The target was subunit IIA of a Holdemania PTS lactose/cellobiose transporter, or possibly one domain of it. Its site was mostly helical, mixing methionines and other hydrophobic residues with acidic ones, and included a short strand.

Target sequence: MTAEQLEEICFQIITYAGEARSCFIEALRHAKDADKTKARALLAEGNQHLIEAEKVHMQLIQREANDEPVEIKMILMHAEDLMMSADTIHILIEELIPLL

Starting nanobody (VHH): EVQLVESGGRLVRTGGSLRLSCAASGYIFDVRLMGWFRQAPGKEREVVAAIYRSETNTWYADSVKGRFTISRDNAKNTVYLQMNSLKPEDTAVYYCARMDLYPRSDDGVYLKLYWGQGTQVTVSS

Predicted starting complex, target first:
């Protein structure tokens, strides 16, 4: 895998995961304003973005499984951290909304 | 630490069905991905099916779509692979693997997969 190919994969992940995380955070804001219908719609939209990030991320998983590890670069760390952040926020928001 | 134990691999005839299980020990609520991989003799290991934290976020290799189904039982920390309409080409060692949501004590390893020991599936004519 070239450095350029890795950067392209990472940029796609960053874009999709960032959009997902933004949707999840905005869902909480609407739930705080008692608009749980909009909050649920935003959760669904965010999950669609997360699915797209996961499809792209599978390319990296396939390489790791074949003992061709991806070189650690700052952009890869950012992409993985953003996916983890989006997943974590999704979990928290799903647990918080019913309590509001 | 986390241990993955596969079971269910055996010899079956073409067209047969088989269900693989992968049990994870310990608390794994924060698992990001679980998946089934396979490696036939002389070939690279390939991802067969994966399931992310949401049960609706599943992925399948084209070669198994419509024949294999991945599912998970969160209460038992177990992932299943239901394999139908088996073909000789499905003969391989099948490995369960997982990726945690958070990196554990490893420094900067972001694509860490934890592997089971594998279970042999053989499909005969």
């Amino acid at each position: 895998m070239t450095a350029e190919q890795l950067e392209e994969i990472c940029f796609q992940i960053i874009t999709y995961a960032g959009e997902a995380r933004s949707c999840f955070i905005e869902a909480l804001r609407h739930a705080k304003d008692a608009d749980k219908t909009k909050a649920r719609a935003l959760l669904a939209e965010g999950n669609q973005h997360l699915i797209e990030a996961e499809k792209v991320h599978m390319q990296l998983i396939q390489r790791e499984a074949n003992d061709e590890p991806v070189e650690i670069k700052m952009i890869l760390m950012h992409a993985e951290d953003l996916m983890m952040s989006a997943d974590t926020i999704h979990i928290l928001i799903e647990e918080l909304i019913p309590l509001l | 630490e986390v241990q993955l134990v596969e079971s269910g691999g055996r010899l079956v005839r073409t067209g047969g069905s088989l269900r693989l299980s992968c049990a994870a020990s310990g608390y794994i609520f924060d698992v990001r991905l679980m998946g089934w991989f396979r490696q036939a003799p002389g070939k690279e290991r390939e991802v067969v099916a994966a399931i992310y934290r949401s049960e609706t976020n599943t992925w399948y290799a084209d070669s198994v779509k419509g024949r294999f189904t991945i599912s998970r039982d969160n209460a038992k920390n177990t992932v299943y692979l239901q394999m139908n309409s088996l073909k000789p080409e499905d003969t391989a060692v099948y490995y369960c693997a997982r990726m945690d949501l958070y990196p554990r004590s490893d420094d900067g390893v972001y694509l860490k997969l934890y592997w089971g020991q594998g279970t042999q599936v053989t499909v005969s004519s």

Every structure and binding outcome here came from computation rather than measurement. Numbering is sequential along each chain and follows no antibody scheme; residues not marked as the target's belong to the binder. Each variant was built on the best design so far, called the parent, which stayed in place unless a replacement is stated.

## Variant 1

Leu33Gln + Tyr52Thr + Arg53Ser was predicted to bind worse than the starting design. In CDR2, Tyr52 had rested against target Glu54 and Met58, and Arg53 against target Ile91, while Leu33 had grazed target Met58. The variant could not be placed reliably. Shortening two contact residues may have hurt, but no edit was isolated.

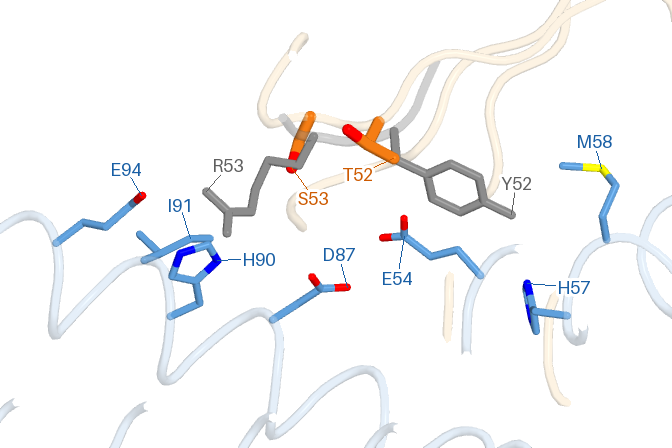
Tyr52Thr + Arg53Ser on the parent's pose, with old side chains gray, new ones orange and target residues, including Glu54, Met58 and Ile91, blue. Throughout, dashed lines are the polar contacts of just the one model drawn; the text counts only contacts that most of the models share.

## Variant 2

Met99Ser + Leu101Phe + Tyr110Trp was predicted to be tolerated, with binding about unchanged. Ser99 gave up most of methionine's packing on target His57 and Ile61. Phe101 kept target Met84 and added Asp87, while Trp110 lay against target Ile72, Leu76 and Glu80. Gains and losses within CDR3 may have cancelled.

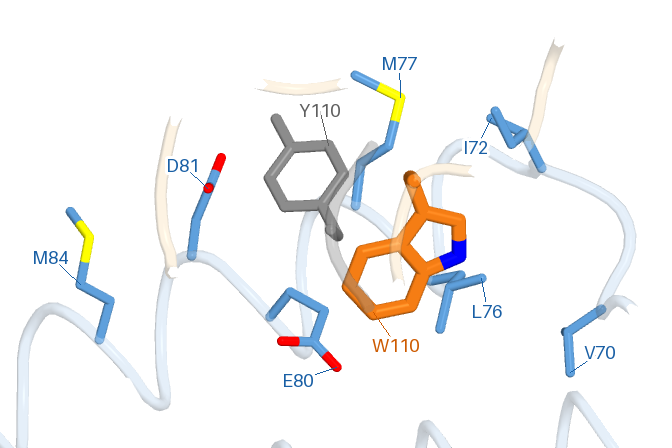
Tyr110Trp near target Ile72, Leu76, Met77 and Glu80.

## Variant 3

Predicted affinity decreased with Phe29Gly + Met99Ser + Tyr110Glu. Gly29 lost target Ile91, and Ser99 lost target His57 and Ile61. Glu110 only brushed the strand region, whereas tyrosine had covered target Met77, Glu80 and Asp81. Reduced packing and added negative charge were both plausible causes.

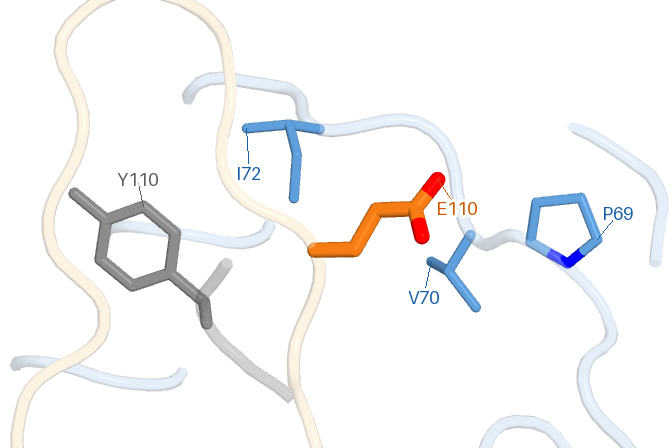
Tyr110Glu near target Pro69, Val70 and Ile72, with the parent overlaid on the new pose.

## Variant 4

Arg32Gly underperformed in silico. This CDR1 arginine had formed a salt bridge with target Glu80, and glycine made no lasting contact. Leu111 also lost target Leu60. The acidic patch appeared to favor a long, positive side chain.

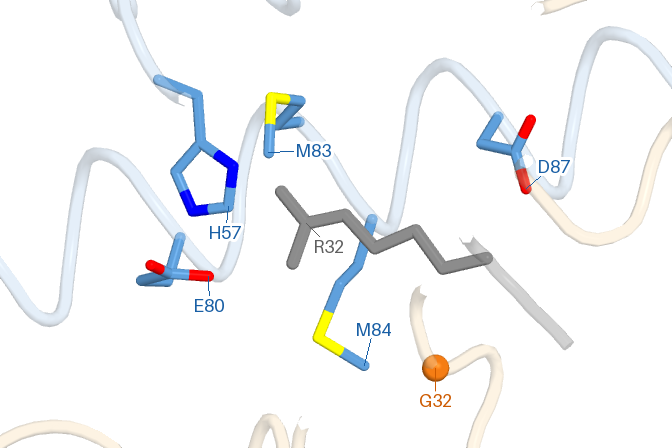
Arg32Gly near target Glu80, Met83 and Met84.

## Variant 5

With Leu33Val + Arg53Asn + Asn57Glu, predicted binding was weaker. Val33 still only grazed target Met58, and Asn53 no longer reached target Ile91. Glu57 kept target Ile51 but lost the hydrogen bond to target Glu54. Repulsion between the two glutamates may have contributed.

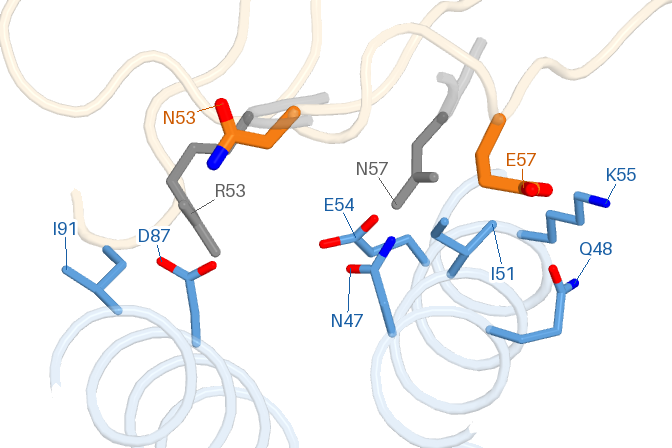
Arg53Asn + Asn57Glu near target Ile51, Glu54, Asp87 and Ile91.

## Variant 6

Phe29Leu + Met99Ser + Tyr110Glu was predicted to be damaging. The replaced residues had touched target Ile91, Ile61 and Met77, among others, but no dependable pose showed what became of those contacts. Leucine instead of glycine at position 29 did not rescue the combination from variant 3.

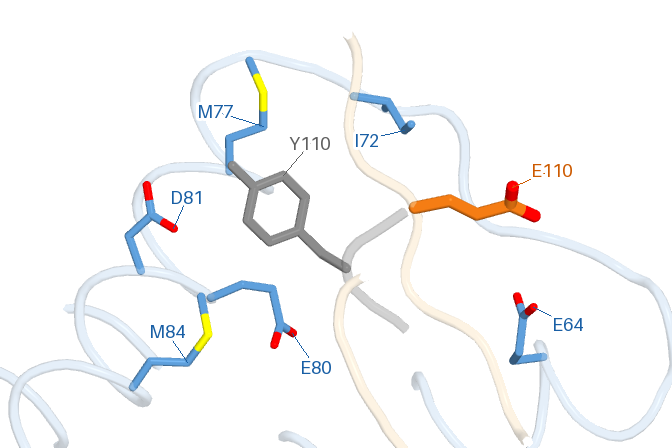
Tyr110Glu on the parent's pose, near target Met77, Glu80 and Asp81.

## Variant 7

Asn57Arg was predicted to bind better and became the parent. Asparagine had touched target Ile51 and hydrogen-bonded to target Glu54. Arginine formed a salt bridge with that glutamate, hydrogen-bonded to target Asn47 and lay against target Leu50 and Asp87. Its reach and charge seemed to suit this acidic surface. Nearby, Ser54 gained a hydrogen bond to target Asp87.

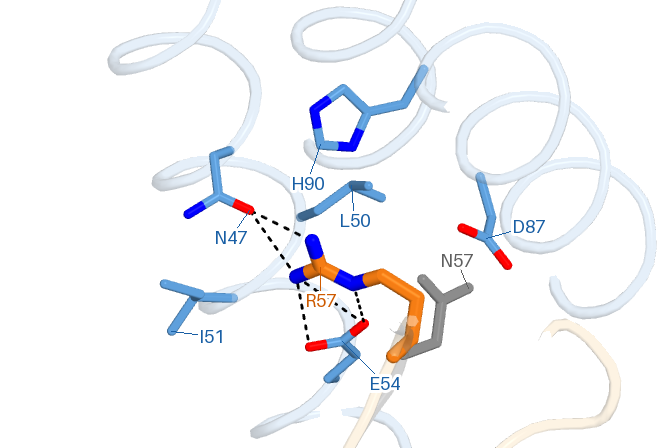
Asn57Arg near target Asn47, Leu50, Glu54 and Asp87, with the parent overlaid on the new pose.

## Variant 8

Predicted affinity decreased sharply with Ala50Tyr. Alanine had sat against target Met58, and the tyrosine variant had no reliable placement. There was probably too little room for an aromatic ring.

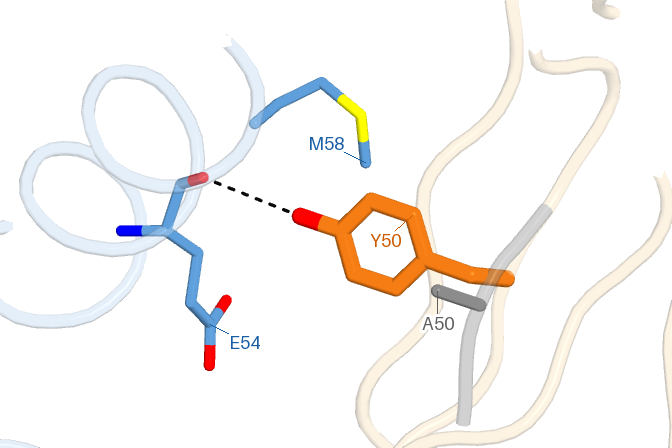
Ala50Tyr near target Glu54 and Met58.

## Variant 9

Arg57Lys was predicted to bind worse. Lysine retained target Asn47 and Leu50 and hydrogen-bonded to target His90, but lost the salt bridge to target Glu54 and the contact with Asp87. Charge alone seemed insufficient; arginine's broad guanidinium group can engage more partners at once.

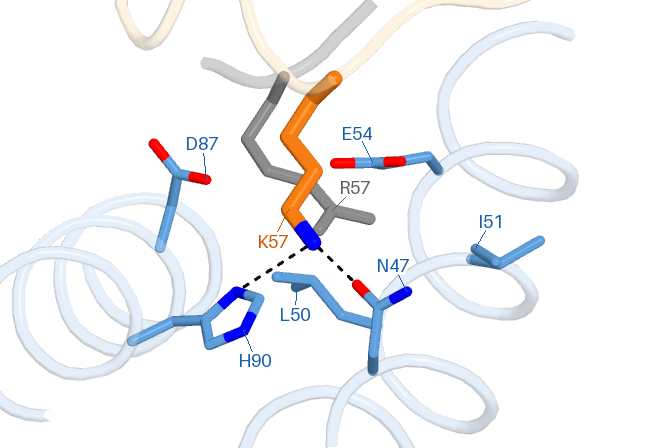
Arg57Lys near target Asn47, Glu54 and His90.

## Variant 10

Arg32Gly + Trp59Pro + Leu113Glu was predicted to be severely damaging, and no trustworthy pose emerged. Arg32 had paired with target Glu80, Trp59 had covered target Glu54 and Met58, and Leu113 had met target Glu64 and Ala65. Arg32Gly had already underperformed alone; proline may also have distorted the backbone, and Glu113 may have repelled target Glu64.

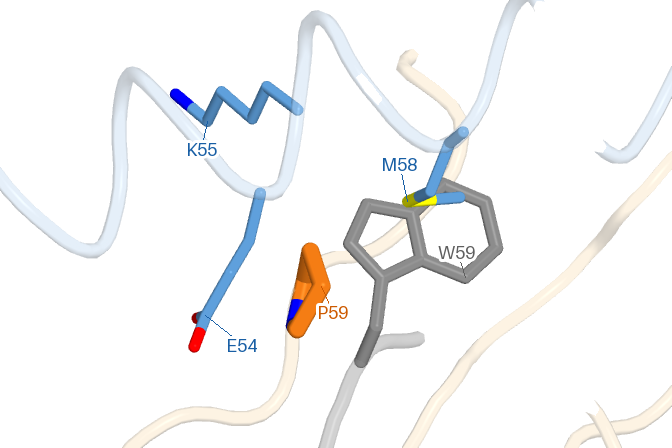
Trp59Pro near target Glu54, Lys55 and Met58.

## Variant 11

Arg104Leu outperformed the parent in silico and was carried forward. The CDR3 arginine had made no stable contact, and leucine only skimmed target Ile72, so local contacts explained little. The benefit may have been indirect, as Arg53 gained a salt bridge with target Asp87.

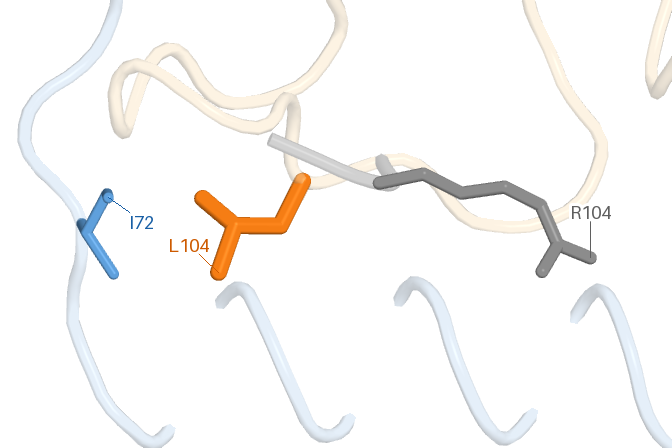
Arg104Leu near target Ile72, with the parent overlaid on the new pose.

## Variant 12

Predicted binding was far weaker with Arg32Phe. The salt bridge to target Glu80 and packing against target Met84 disappeared, and the ring found no steady partner. Together with the glycine result, this suggested that bulk could not substitute for arginine's charge pairing.

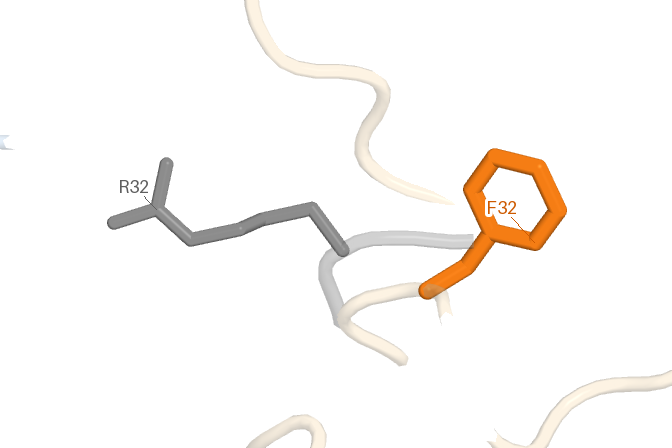
Arg32Phe, with the parent overlaid on the new pose and no target residue close enough to draw.

## Variant 13

Arg57Phe decreased predicted affinity. The ring lay against target Ile51, Glu54 and Lys55, but could not reproduce arginine's hydrogen bonds to target Asn47 and His90 or its salt bridges to target Glu54 and Asp87. That polar network apparently mattered more than packing alone.

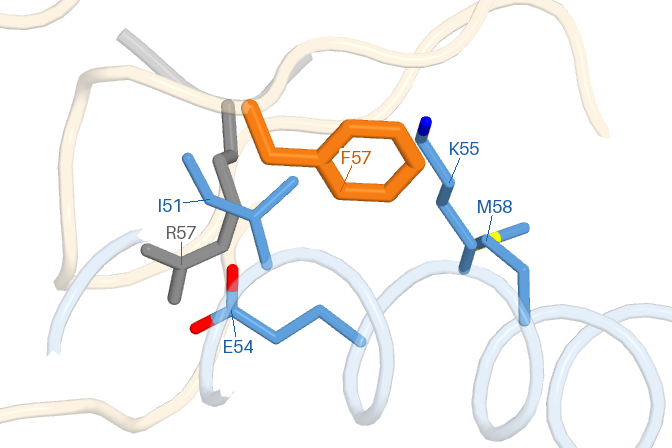
Arg57Phe near target Ile51, Glu54 and Lys55, with the parent overlaid on the new pose.

## Variant 14

Trp59Arg was predicted to bind far worse. Tryptophan had rested on target Lys55 and Met58. Arginine still reached both, but put a positive charge close to the lysine. Repulsion and the loss of a broad aromatic face were likely causes.

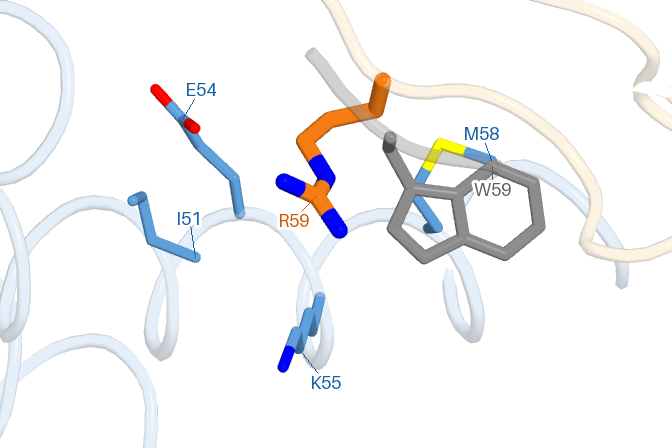
Trp59Arg near target Glu54, Lys55 and Met58.

## Variant 15

Tyr110Arg underperformed the parent in silico. Tyrosine had nestled among target Ile72, Leu76, Met77 and Glu80. Arginine instead formed a salt bridge with target Glu64 and touched target Glu71, while Arg32 switched from target Glu80 to Asp81. The new pairing apparently did not repay the lost hydrophobic packing.

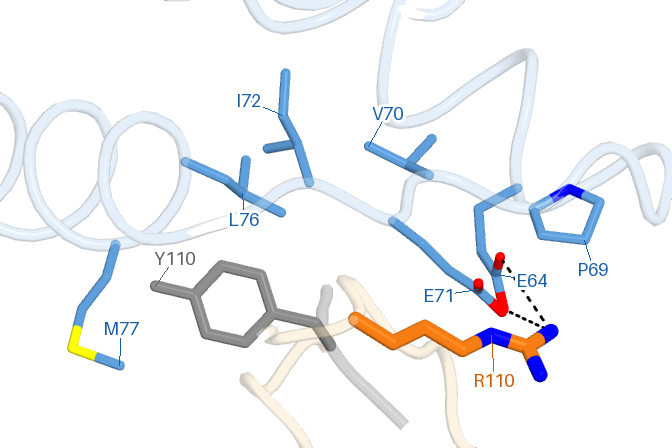
Tyr110Arg near target Glu64, Glu71, Leu76 and Met77.

## Variant 16

Val31Ala + Glu55Gly + Tyr110Arg left predicted affinity about the same. Arg110 again left the hydrophobic patch for target Glu64, also touching target Pro69 and Glu71. The other edits seemed to offset its cost, but contacts did not explain how, since neither position steadily touched the target before or after.

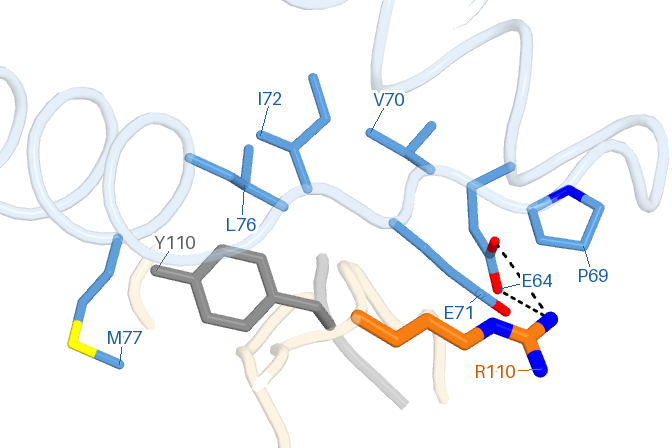
Tyr110Arg near target Glu64, Pro69 and Glu71.

## Variant 17

Tyr52Trp + Arg53Tyr + Tyr110Met gave much weaker predicted binding. Trp52 and Met110 kept their predecessors' partners. Tyr53 retained target Ile91 but lost the salt bridge to target Asp87 and the hydrogen bond to target Thr88, and Arg57 lost some packing. This pointed toward CDR2, without singling out an edit.

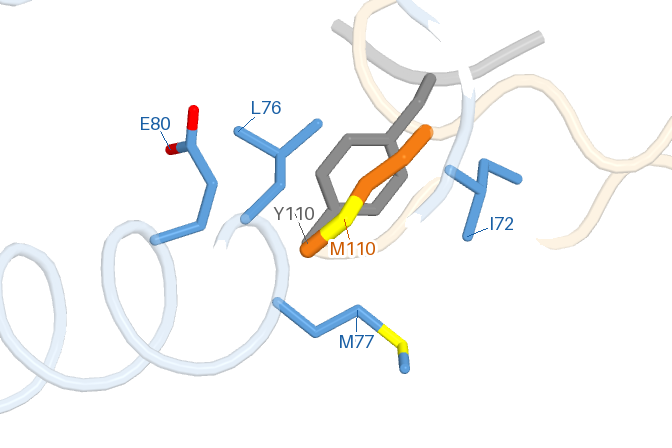
Tyr110Met near target Ile72, Leu76, Met77 and Glu80.

## Variant 18

Predicted affinity increased with Glu55Gly + Gly108Thr + Tyr110Arg, which became the parent. Gly108 had only grazed target Ile72, whereas threonine settled against target Glu71. Arg110 again paired with target Glu64, and position 55 still made no steady contact. Because Tyr110Arg alone had underperformed, the gain seemed to depend on its accompanying edits.

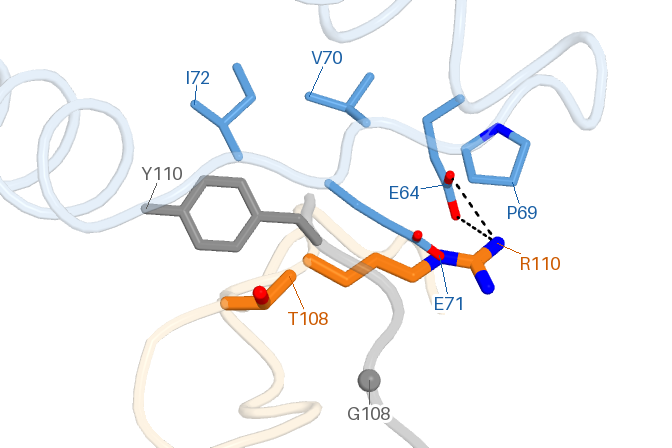
Gly108Thr + Tyr110Arg near target Glu64, Pro69 and Glu71, with the parent overlaid on the new pose.

## Variant 19

Thr108Ala was predicted to bind worse. Alanine lost the packing on target Glu71 and merely brushed target Ile72 and Lys73. Val109 also lost target Met77, and Leu113 its backbone hydrogen bond to target Glu64. Threonine's branched side chain may have helped hold CDR3 along the target's strand.

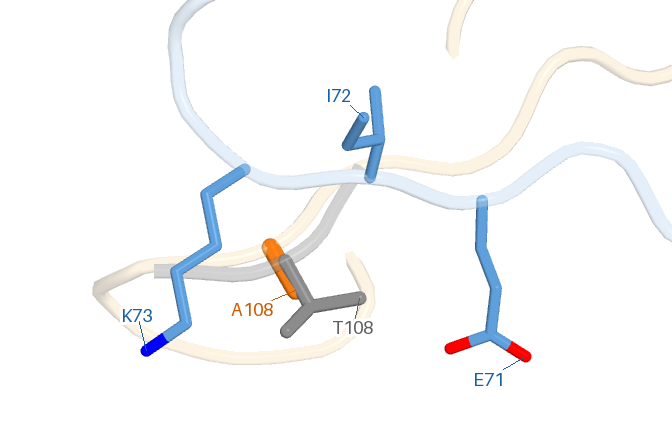
Thr108Ala near target Glu71, Ile72 and Lys73.

## Final design

The best design was variant 18, carrying Glu55Gly + Asn57Arg + Arg104Leu + Gly108Thr + Tyr110Arg. It was predicted to bind far better than the start, and its interface was modelled with confidence.

Final sequence: EVQLVESGGRLVRTGGSLRLSCAASGYIFDVRLMGWFRQAPGKEREVVAAIYRSGTRTWYADSVKGRFTISRDNAKNTVYLQMNSLKPEDTAVYYCARMDLYPLSDDTVRLKLYWGQGTQVTVSS

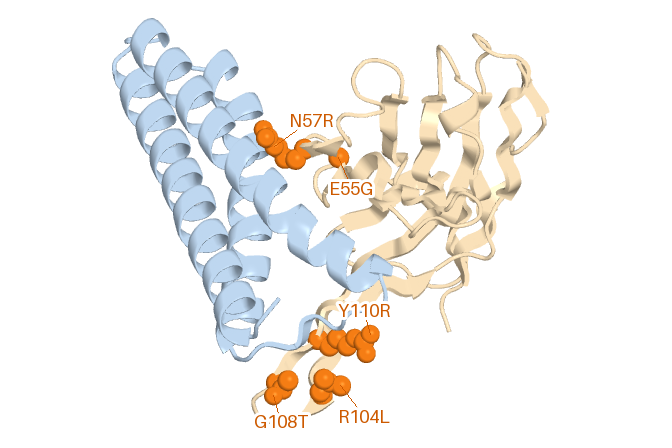
The whole final complex, with the target pale blue, the binder pale orange and side chains differing from the start as orange spheres.

## What the predictions favored

The predictions favored arginine at two positions facing acidic patches: Arg32 by target Glu80 and Asp81, and Arg57 by target Glu54 and Asp87. Around target Met58, they favored a small residue at position 50 and tryptophan at 59, with Tyr52 alongside. Framework residues Phe37 and Trp115 covered target Ala65, though neither was edited.

In the final model, CDR3 followed the target's strand, with Val109 and Leu111 making backbone hydrogen bonds to target Ile72 and Val70. Here the predictions preferred leucine to arginine at 104 and threonine to alanine at 108, and accepted Arg110 only alongside other edits.

The edits to avoid, on these predictions, were glycine or phenylalanine at 32, lysine or phenylalanine at 57, a bulky ring at 50, and a positive charge at 59 beside target Lys55.